Interviewer: The target is an NlpC/P60 domain-containing protein from Paenibacillus, with this sequence: MKVQTEDNLTGYLSAKPKFTDYTSASLVQKQADALLAYGRTFNGTPYEFGASPGQTGTFDCSSFVKRLFADILSIELPRVSYVQAMQGTEVGLDELRPGDLLFFTSRGLPIGHVAIYAGNNKMLHTYSPKEGVHTEAFDGQWKTRFVTARRLF

The starting design is a 71-residue minibinder: MKRERLVELLEKYFGNPDPETGSPEEMADRILQGVNLEEFADFLSDFAGEEETEEEILELLREIVEEEEEQ

Structure prediction before any mutation:
Amino acid sequence: MKVQTEDNLTGYLSAKPKFTDYTSASLVQKQADALLAYGRTFNGTPYEFGASPGQTGTFDCSSFVKRLFADILSIELPRVSYVQAMQGTEVGLDELRPGDLLFFTSRGLPIGHVAIYAGNNKMLHTYSPKEGVHTEAFDGQWKTRFVTARRLF
Amino acid sequence: MKRERLVELLEKYFGNPDPETGSPEEMADRILQGVNLEEFADFLSDFAGEEETEEEILELLREIVEEEEEQ
């Protein structure tokens, strides 16, 4: 197993380069990093309840997640949060990694909000018109409202 | 009557959302089946700006939802 170095760039565009020295864990991390970086380009985008998924001038919680997963991962998610919560594999709070989806009670419903875990006990989401797309701590009320976490990739 | 008042309230705050999220009528039906009104009022207060407080919205929601139906 070998890490490519600048000394080895003389590998001269070998006819069949094999870069077998990175793992599926490294790929997943790169995908999560890209997802979150793309999501942060929308910071401050206004919240609109029921926002159309066909535009990016506004989002609601689930249309934001749907857009990011479609654009970065080519994963088509359902439009509404409670159906999104049925997708993928459930993971425990001690197993969270960046890119996992977090689902919460909202509007008095069993599930009505979704956010993307951003690592370091933070999440990227949009919740209401008070603040658009942003990153905030996954603690306090959000830990109390937490229902399930789902891993899609 | 309850339903009509809820629809009117929801239209005030949400307008005409994407059809897949449901109409104000469908949302009103879900609220009447039972939701945590305090959490819902908190959510709606973010749409009100400075015009109504969460407490005012909650009081209105309780009045509507807890209203007895006329025969």
């Amino acid at each position: 197993m070998k890490v490519q170095t600048e000394d080895n760039l003389t590998g001269y565009l070998s006819a069949k380069p094999k870069f077998t020295d990175y793992t599926s864990a490294s790929l997943v991390q790169k995908q999560a990093d890209a997802l979150l970086a793309y999501g942060r380009t929308f910071n401050g985008t206004p919240y609109e309840f029921g926002a159309s998924p066909g535009q990016t001038g506004t989002f609601d919680c689930s249309s934001f997640v749907k857009r990011l997963f479609a654009d970065i991962l080519s994963i088509e998610l359902p439009r509404v949060s409670y159906v999104q919560a049925m997708q993928g594999t459930e993971v425990g709070l001690d197993e969270l990694r960046p890119g996992d989806l977090l689902f919460f009670t909202s509007r008095g419903l069993p599930i009505g909000h979704v956010a993307i875990y951003a690592g370091n006990n933070k999440m990227l989401h949009t919740y209401s018109p008070k603040e658009g797309v942003h990153t905030e701590a996954f603690d306090g009320q959000w830990k109390t409202r937490f229902v399930t976490a789902r891993r899609l990739f | 009557m309850k339903r009509e008042r809820l629809v009117e309230l929801l239209e005030k705050y949400f307008g005409n959302p994407d059809p897949e999220t449901g109409s104000p009528e469908e949302m009103a039906d879900r609220i009447l089946q039972g939701v945590n009104l305090e959490e819902f009022a908190d959510f709606l207060s973010d749409f009100a700006g400075e015009e109504e407080t969460e407490e005012e919205i909650l009081e209105l929601l309780r009045e509507i939802v807890e209203e007895e139906e006329e025969q």

What is the site like?

Designer: It is mostly loops. The target offers aromatic rings at Tyr47, Phe49 and Tyr127, aliphatic surface at Val80, Leu109 and Pro129, hydroxyls at Ser106 and Ser128, and positive charge at Arg107, Lys130 and the helical Arg145. All structures and outcomes here are computed predictions, and none comes from a binding measurement. The starting design, our initial baseline, has no reliable placement on the target.

Interviewer: What happens when the binder takes Pro17Phe, Asp18Gln and Glu39Tyr?

Designer: It becomes a poorer predicted binder. The changes add aromatic rings and remove negative charge, at loop positions 17 and 18 and at 39 in helix 3. Neither version docks convincingly, so contacts cannot explain the drop.

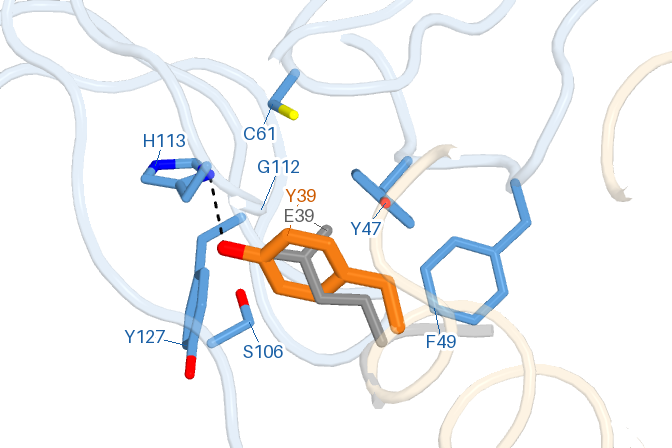
Glu39Tyr near target Tyr47, Phe49 and Tyr127, with the old binder laid onto the new pose, the old side chain gray, the new one orange and target residues blue. Only one of the repeated predictions is pictured each time, with dashes for its possible hydrogen bonds; the text counts only contacts that most of the models share.

Interviewer: And Asp42Glu by itself?

Designer: Also a poorer predicted binder. This helix 3 side chain keeps its charge and grows by one carbon, but the placement remains uncertain. The starting design stays the baseline.

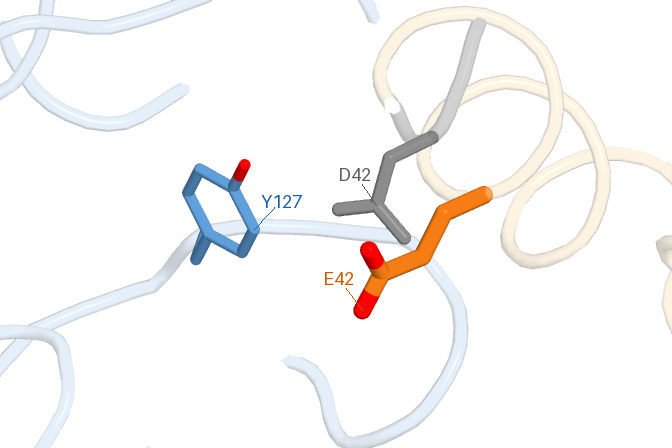
Asp42Glu beside target Tyr127.

Interviewer: What about Asn36Lys, Asp46Val and Phe47Val?

Designer: Together they give a poorer predicted binder. A loop gains a positive charge, while helix 3 trades an acid and a ring for valines, which tend to suit helices poorly. There is still no dependable pose to interpret.

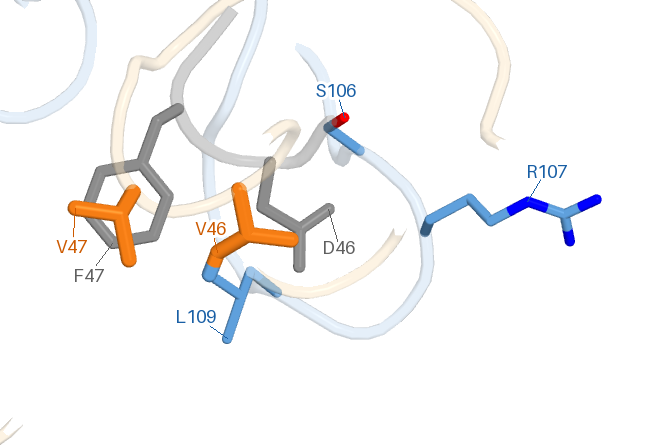
Asp46Val and Phe47Val near target Ser106, Arg107 and Leu109, with the old binder laid onto the new pose.

Interviewer: How do Phe14Leu, Arg30Asn and Asp42Glu fare together?

Designer: This is a far better predicted binder, and all three enter the baseline. A credible pose appears. Leu14 in helix 1 rests against the target's Phe49. Glu42 lies against target Tyr127, hydrogen-bonds to it and forms a salt bridge with target Arg145. Asn30 in helix 2 makes no lasting contact, though losing an arginine might ease the approach to a positive surface. Asp42Glu alone was unfavorable, so the gain seems to need at least one of its companions.

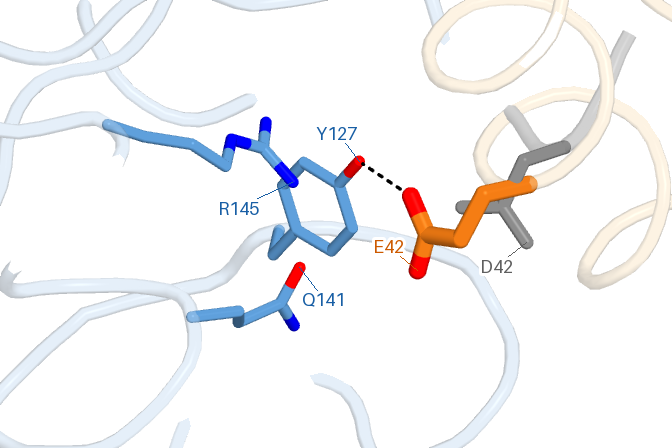
Asp42Glu with target Tyr127, Gln141 and Arg145.

Interviewer: What do the loop changes Asn16Lys, Asp18Ser and Asn36Asp do?

Designer: They make a much poorer predicted binder, with no trustworthy pose. In the baseline, Asn16 hydrogen-bonds to the target's Glu48 and Phe49 backbone. Asp18 sits against target Phe49 and pairs with Arg107, while Asn36 only grazes target Gly108. Serine cannot make that salt bridge, but this design cannot separate the three effects.

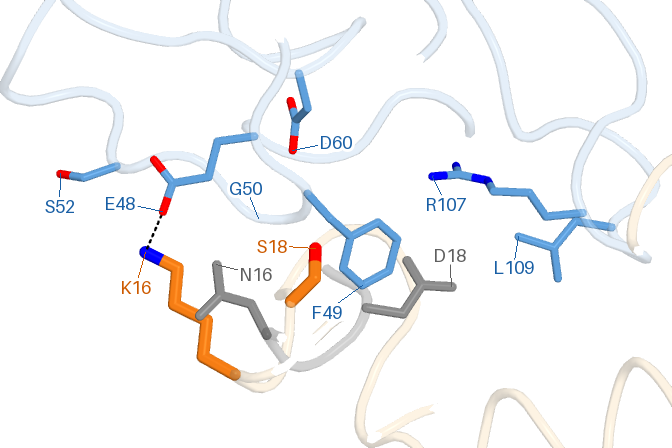
Asn16Lys and Asp18Ser near target Glu48, Phe49 and Arg107.

Interviewer: And Leu6Ala, in helix 1?

Designer: A far poorer predicted binder results. Leu6 has no persistent contact with the target, yet shortening it leaves the pose uncertain. The interface offers no explanation; perhaps the leucine helps hold the binder's own helices together.

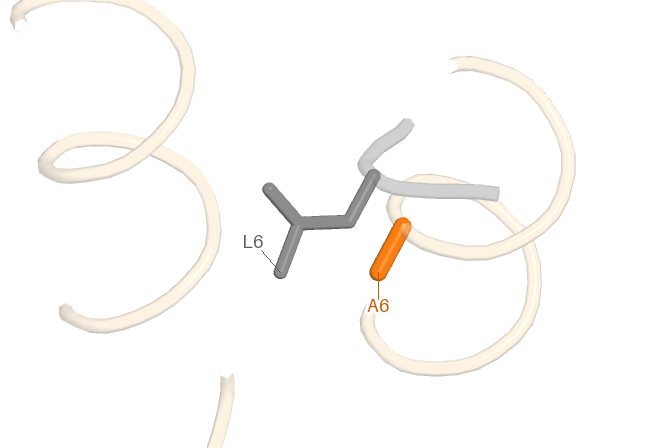
Leu6Ala, with no target residue near enough to be drawn.

Interviewer: What does Phe40Pro do in helix 3?

Designer: It yields a better predicted binder and is carried forward. Phe40 leans on the target's Arg107, whereas proline only brushes it. Elsewhere, binder Ile31 now meets Arg107, Asn30 reaches target Leu109, and Glu39 hydrogen-bonds to target Ser106. In exchange, binder Asn16 loses its bond to the target's Phe49 backbone, and Pro19 leaves target Gly50 and Arg79. Proline is often tolerated near the start of a helix, and removing the ring may let the binder settle differently around Arg107.

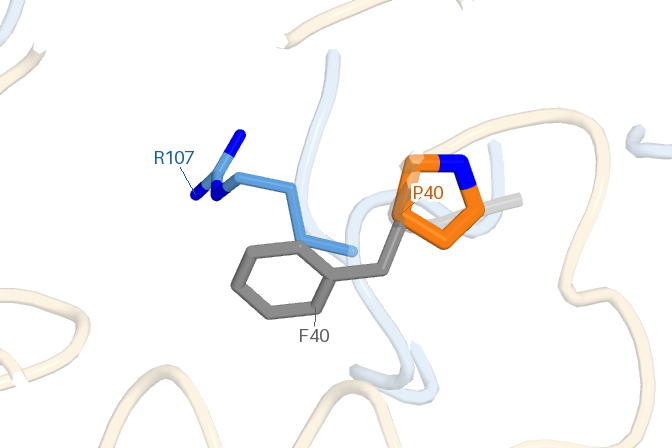
Phe40Pro next to target Arg107.

Interviewer: How about Pro24Phe, Asn36Asp and Glu52Tyr?

Designer: The predicted binder is better, so the baseline takes all three. Position 24 is in helix 2 and the others are in loops, and none holds a steady target contact before or after. However, binder Asn16 regains its bond to the target's Phe49 backbone, and Pro19 settles against target Phe49 and Gly50. The effect is presumably indirect, and no single change can be credited.

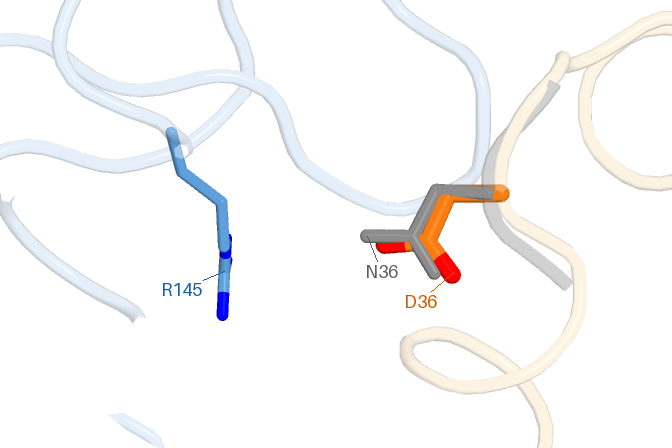
Asn36Asp with target Arg145.

Interviewer: Suppose the binder takes Leu14Asn, Pro19Asp and Phe47His.

Designer: Then it is a much poorer predicted binder, and its placement becomes unreliable. All three original residues touch the target's Phe49. Pro19 also meets target Gly50, and the binder's Phe47 covers target Tyr47 and Pro129. Each replacement is more polar, which probably suits this largely hydrophobic patch badly.

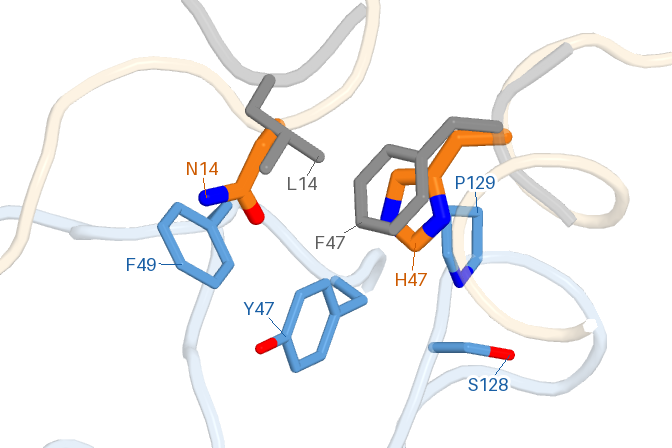
Phe47His and Leu14Asn near target Tyr47, Phe49 and Pro129, with the variant laid onto the earlier design's pose.

Interviewer: What comes of Asp18Asn, Asn30Ala and Phe43Leu?

Designer: A far poorer predicted binder, again without a settled pose. Asparagine removes the charge that pairs Asp18 with target Arg107, and alanine shortens the side chain touching target Leu109. Phe43, in helix 3, nestles among the target's Tyr47, Phe49, Arg107, Tyr127 and Ser128, and leucine lacks its broad, flat face. Any of these could contribute.

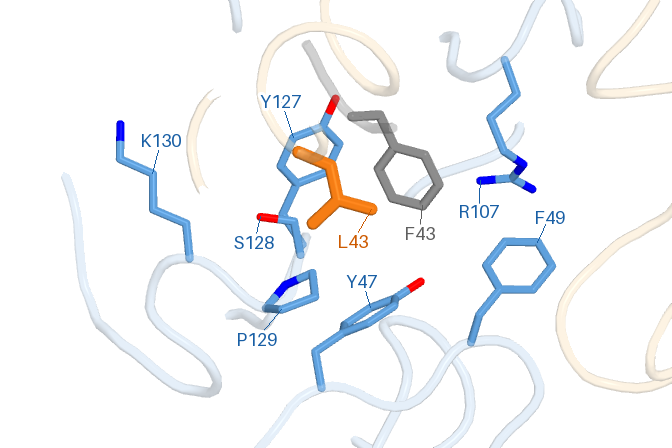
Phe43Leu among target Tyr47, Phe49, Arg107 and Tyr127, with the variant laid onto the earlier design's pose.

Interviewer: And Glu20Met, Glu39Leu and Pro40Ala?

Designer: That set makes a far poorer predicted binder, which no longer docks convincingly. In the baseline, loop residue Glu20 lies against target Val80 and Leu109 and hydrogen-bonds to Ser81. Glu39 bonds to the target's Ser106, Tyr127 and Arg107 backbone, and forms a salt bridge with Arg145. Nonpolar side chains cannot reproduce those bonds, a plausible cause of the loss. Pro40 has little direct contact to lose, though alanine could alter the helix.

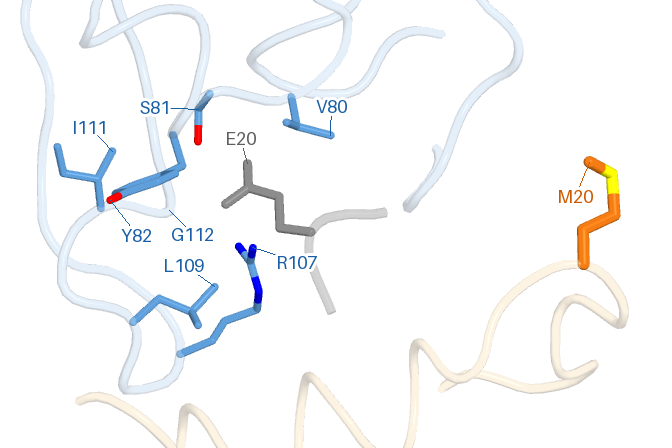
Glu20Met near target Val80, Ser81 and Leu109, with the variant laid onto the earlier design's pose.

Interviewer: What about Glu20Pro, Asn30Ser and Phe43Met?

Designer: Here too the predicted binder is much poorer and the pose doubtful. Proline gives up Glu20's bonds to target Ser81 and constrains the loop, serine offers less reach toward target Leu109, and methionine removes the ring at 43. Their shares cannot be told apart here.

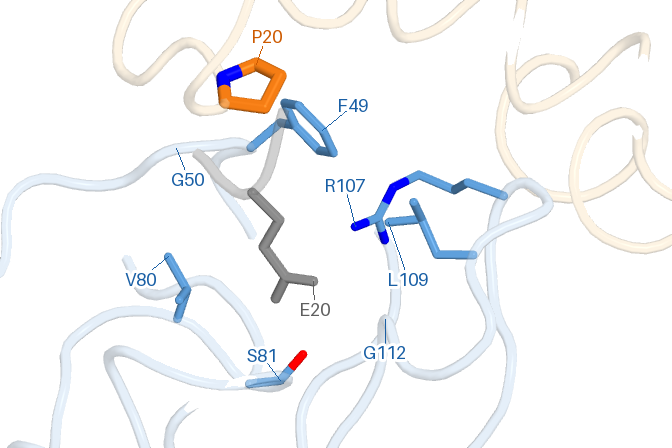
Glu20Pro near target Val80, Ser81 and Leu109, with the variant laid onto the earlier design's pose.

Interviewer: And Phe43Met alone?

Designer: It is enough to make a far poorer predicted binder. A pose survives, but methionine touches only the target's Arg107, losing Tyr47, Phe49, Tyr127 and Ser128. Hydrophobicity alone seems insufficient: a rigid ring probably fills this aromatic-lined space better than a flexible chain.

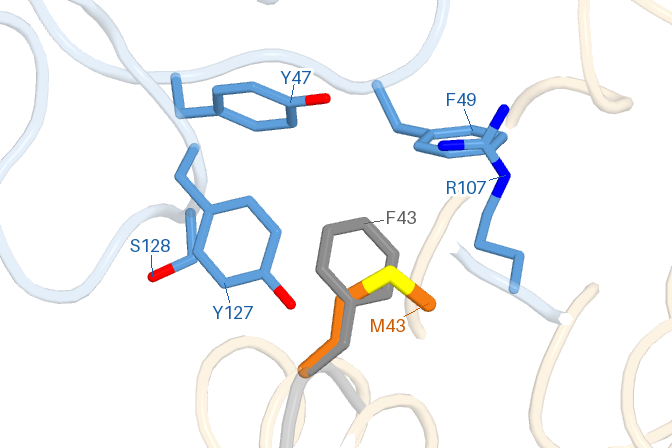
Phe43Met with target Tyr47, Phe49, Arg107, Tyr127 and Ser128.

Interviewer: How does Asp18Ser do on its own?

Designer: The design is a much poorer predicted binder. Serine still touches target Phe49, but the salt bridge with Arg107 is gone. Binder Asn16 and Pro19 also lose their hold around target Phe49 and Gly50. New contacts, from binder Thr21 to target Phe49 and from Glu42 to target Gln141, do not compensate. The aspartate's charge likely anchors this loop, consistent with every design that replaces it faring worse.

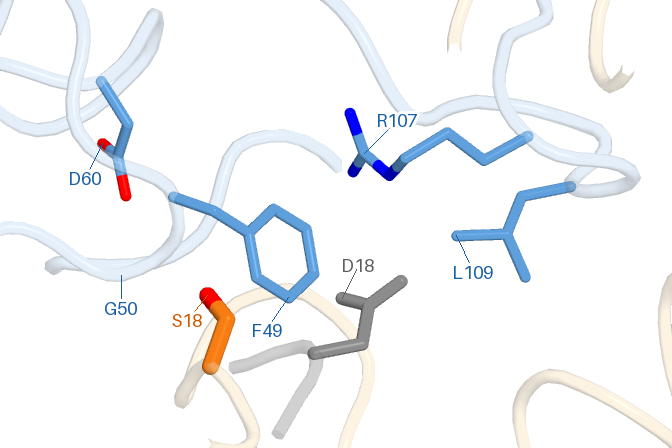
Asp18Ser near target Phe49, Gly50 and Arg107.

Interviewer: What happens in helix 3 with Glu39Asp, Pro40Phe and Phe43Val?

Designer: We get a far poorer predicted binder with no dependable placement. Aspartate keeps the charge at 39 but may be too short to reach target Ser106, Tyr127 and Arg145. Position 40 regains the ring whose removal helped, and valine is much smaller than Phe43. Each is a plausible liability, so the baseline stands.

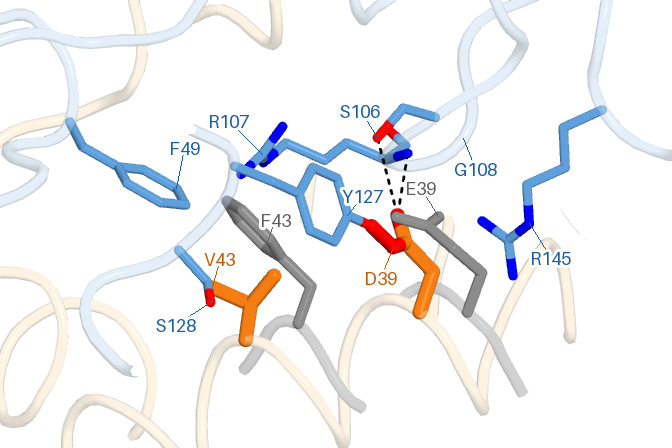
Glu39Asp and Phe43Val near target Phe49, Ser106, Tyr127 and Arg145.

Interviewer: And Asn16Lys by itself?

Designer: That gives a better predicted binder, and the change is kept. Asparagine bonds to the target's Phe49 backbone; lysine instead lies along Phe49 and bonds to the Gly50 backbone. Its long chain and terminal amine seem to suit both jobs. Binder Asp18 moves its packing from target Phe49 to Leu109, and Pro19 moves from target Phe49 and Gly50 to Val80. The earlier loss in a design containing Lys16 may therefore owe more to the accompanying Asp18Ser, although the baseline differs.

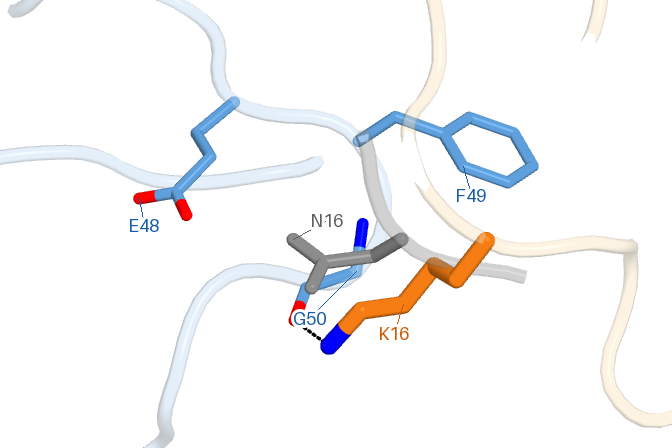
Asn16Lys beside target Glu48, Phe49 and Gly50.

Interviewer: Which design is best overall?

Designer: The one just described, a far better predicted binder than the start, with a confidently modelled interface. It carries Phe14Leu, Asn16Lys, Pro24Phe, Arg30Asn, Asn36Asp, Phe40Pro, Asp42Glu and Glu52Tyr.

Its sequence is: MKRERLVELLEKYLGKPDPETGSFEEMADNILQGVDLEEPAEFLSDFAGEEYTEEEILELLREIVEEEEEQ

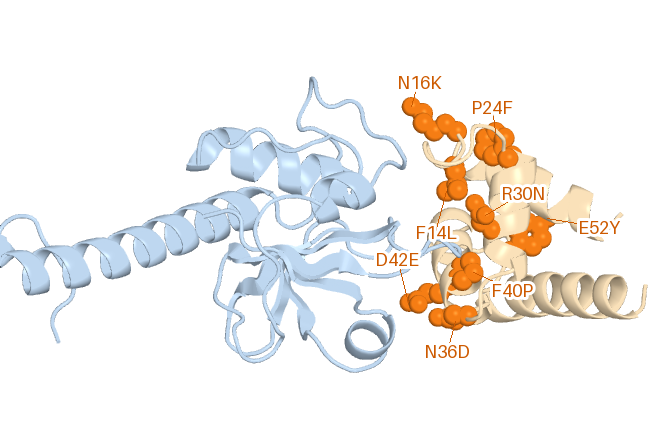
The whole final complex, with the target pale blue, the binder pale orange and side chains that differ from the start as orange spheres.

Interviewer: So what does this target want from a binder?

Designer: The predictions favor nonpolar cover for the target's Tyr47, Phe49 and Pro129, supplied by binder Leu14, Phe43 and Phe47, with the clearest case for a ring at 43. Lys16 adds packing and a backbone hydrogen bond alongside.

They also favor acids facing the target's positive and hydroxyl-bearing residues: Asp18 at Arg107, and Glu39 at Ser106, Tyr127 and Arg145. Binder Asp46 meets target Ser128 and Lys130, while Pro19, Glu20 and Ile31 rest on target Val80, Leu109 and Arg107 respectively. Glu42's early contacts are not among those of the final interface. Proline is preferred to phenylalanine at binder position 40.

On the strength of single changes, the predictions argue against losing the ring at 43, neutralizing Asp18 or trimming Leu6. Making the hydrophobic contacts polar, or replacing Glu20 or Glu39, also looks unfavorable, though that evidence comes only from combined changes.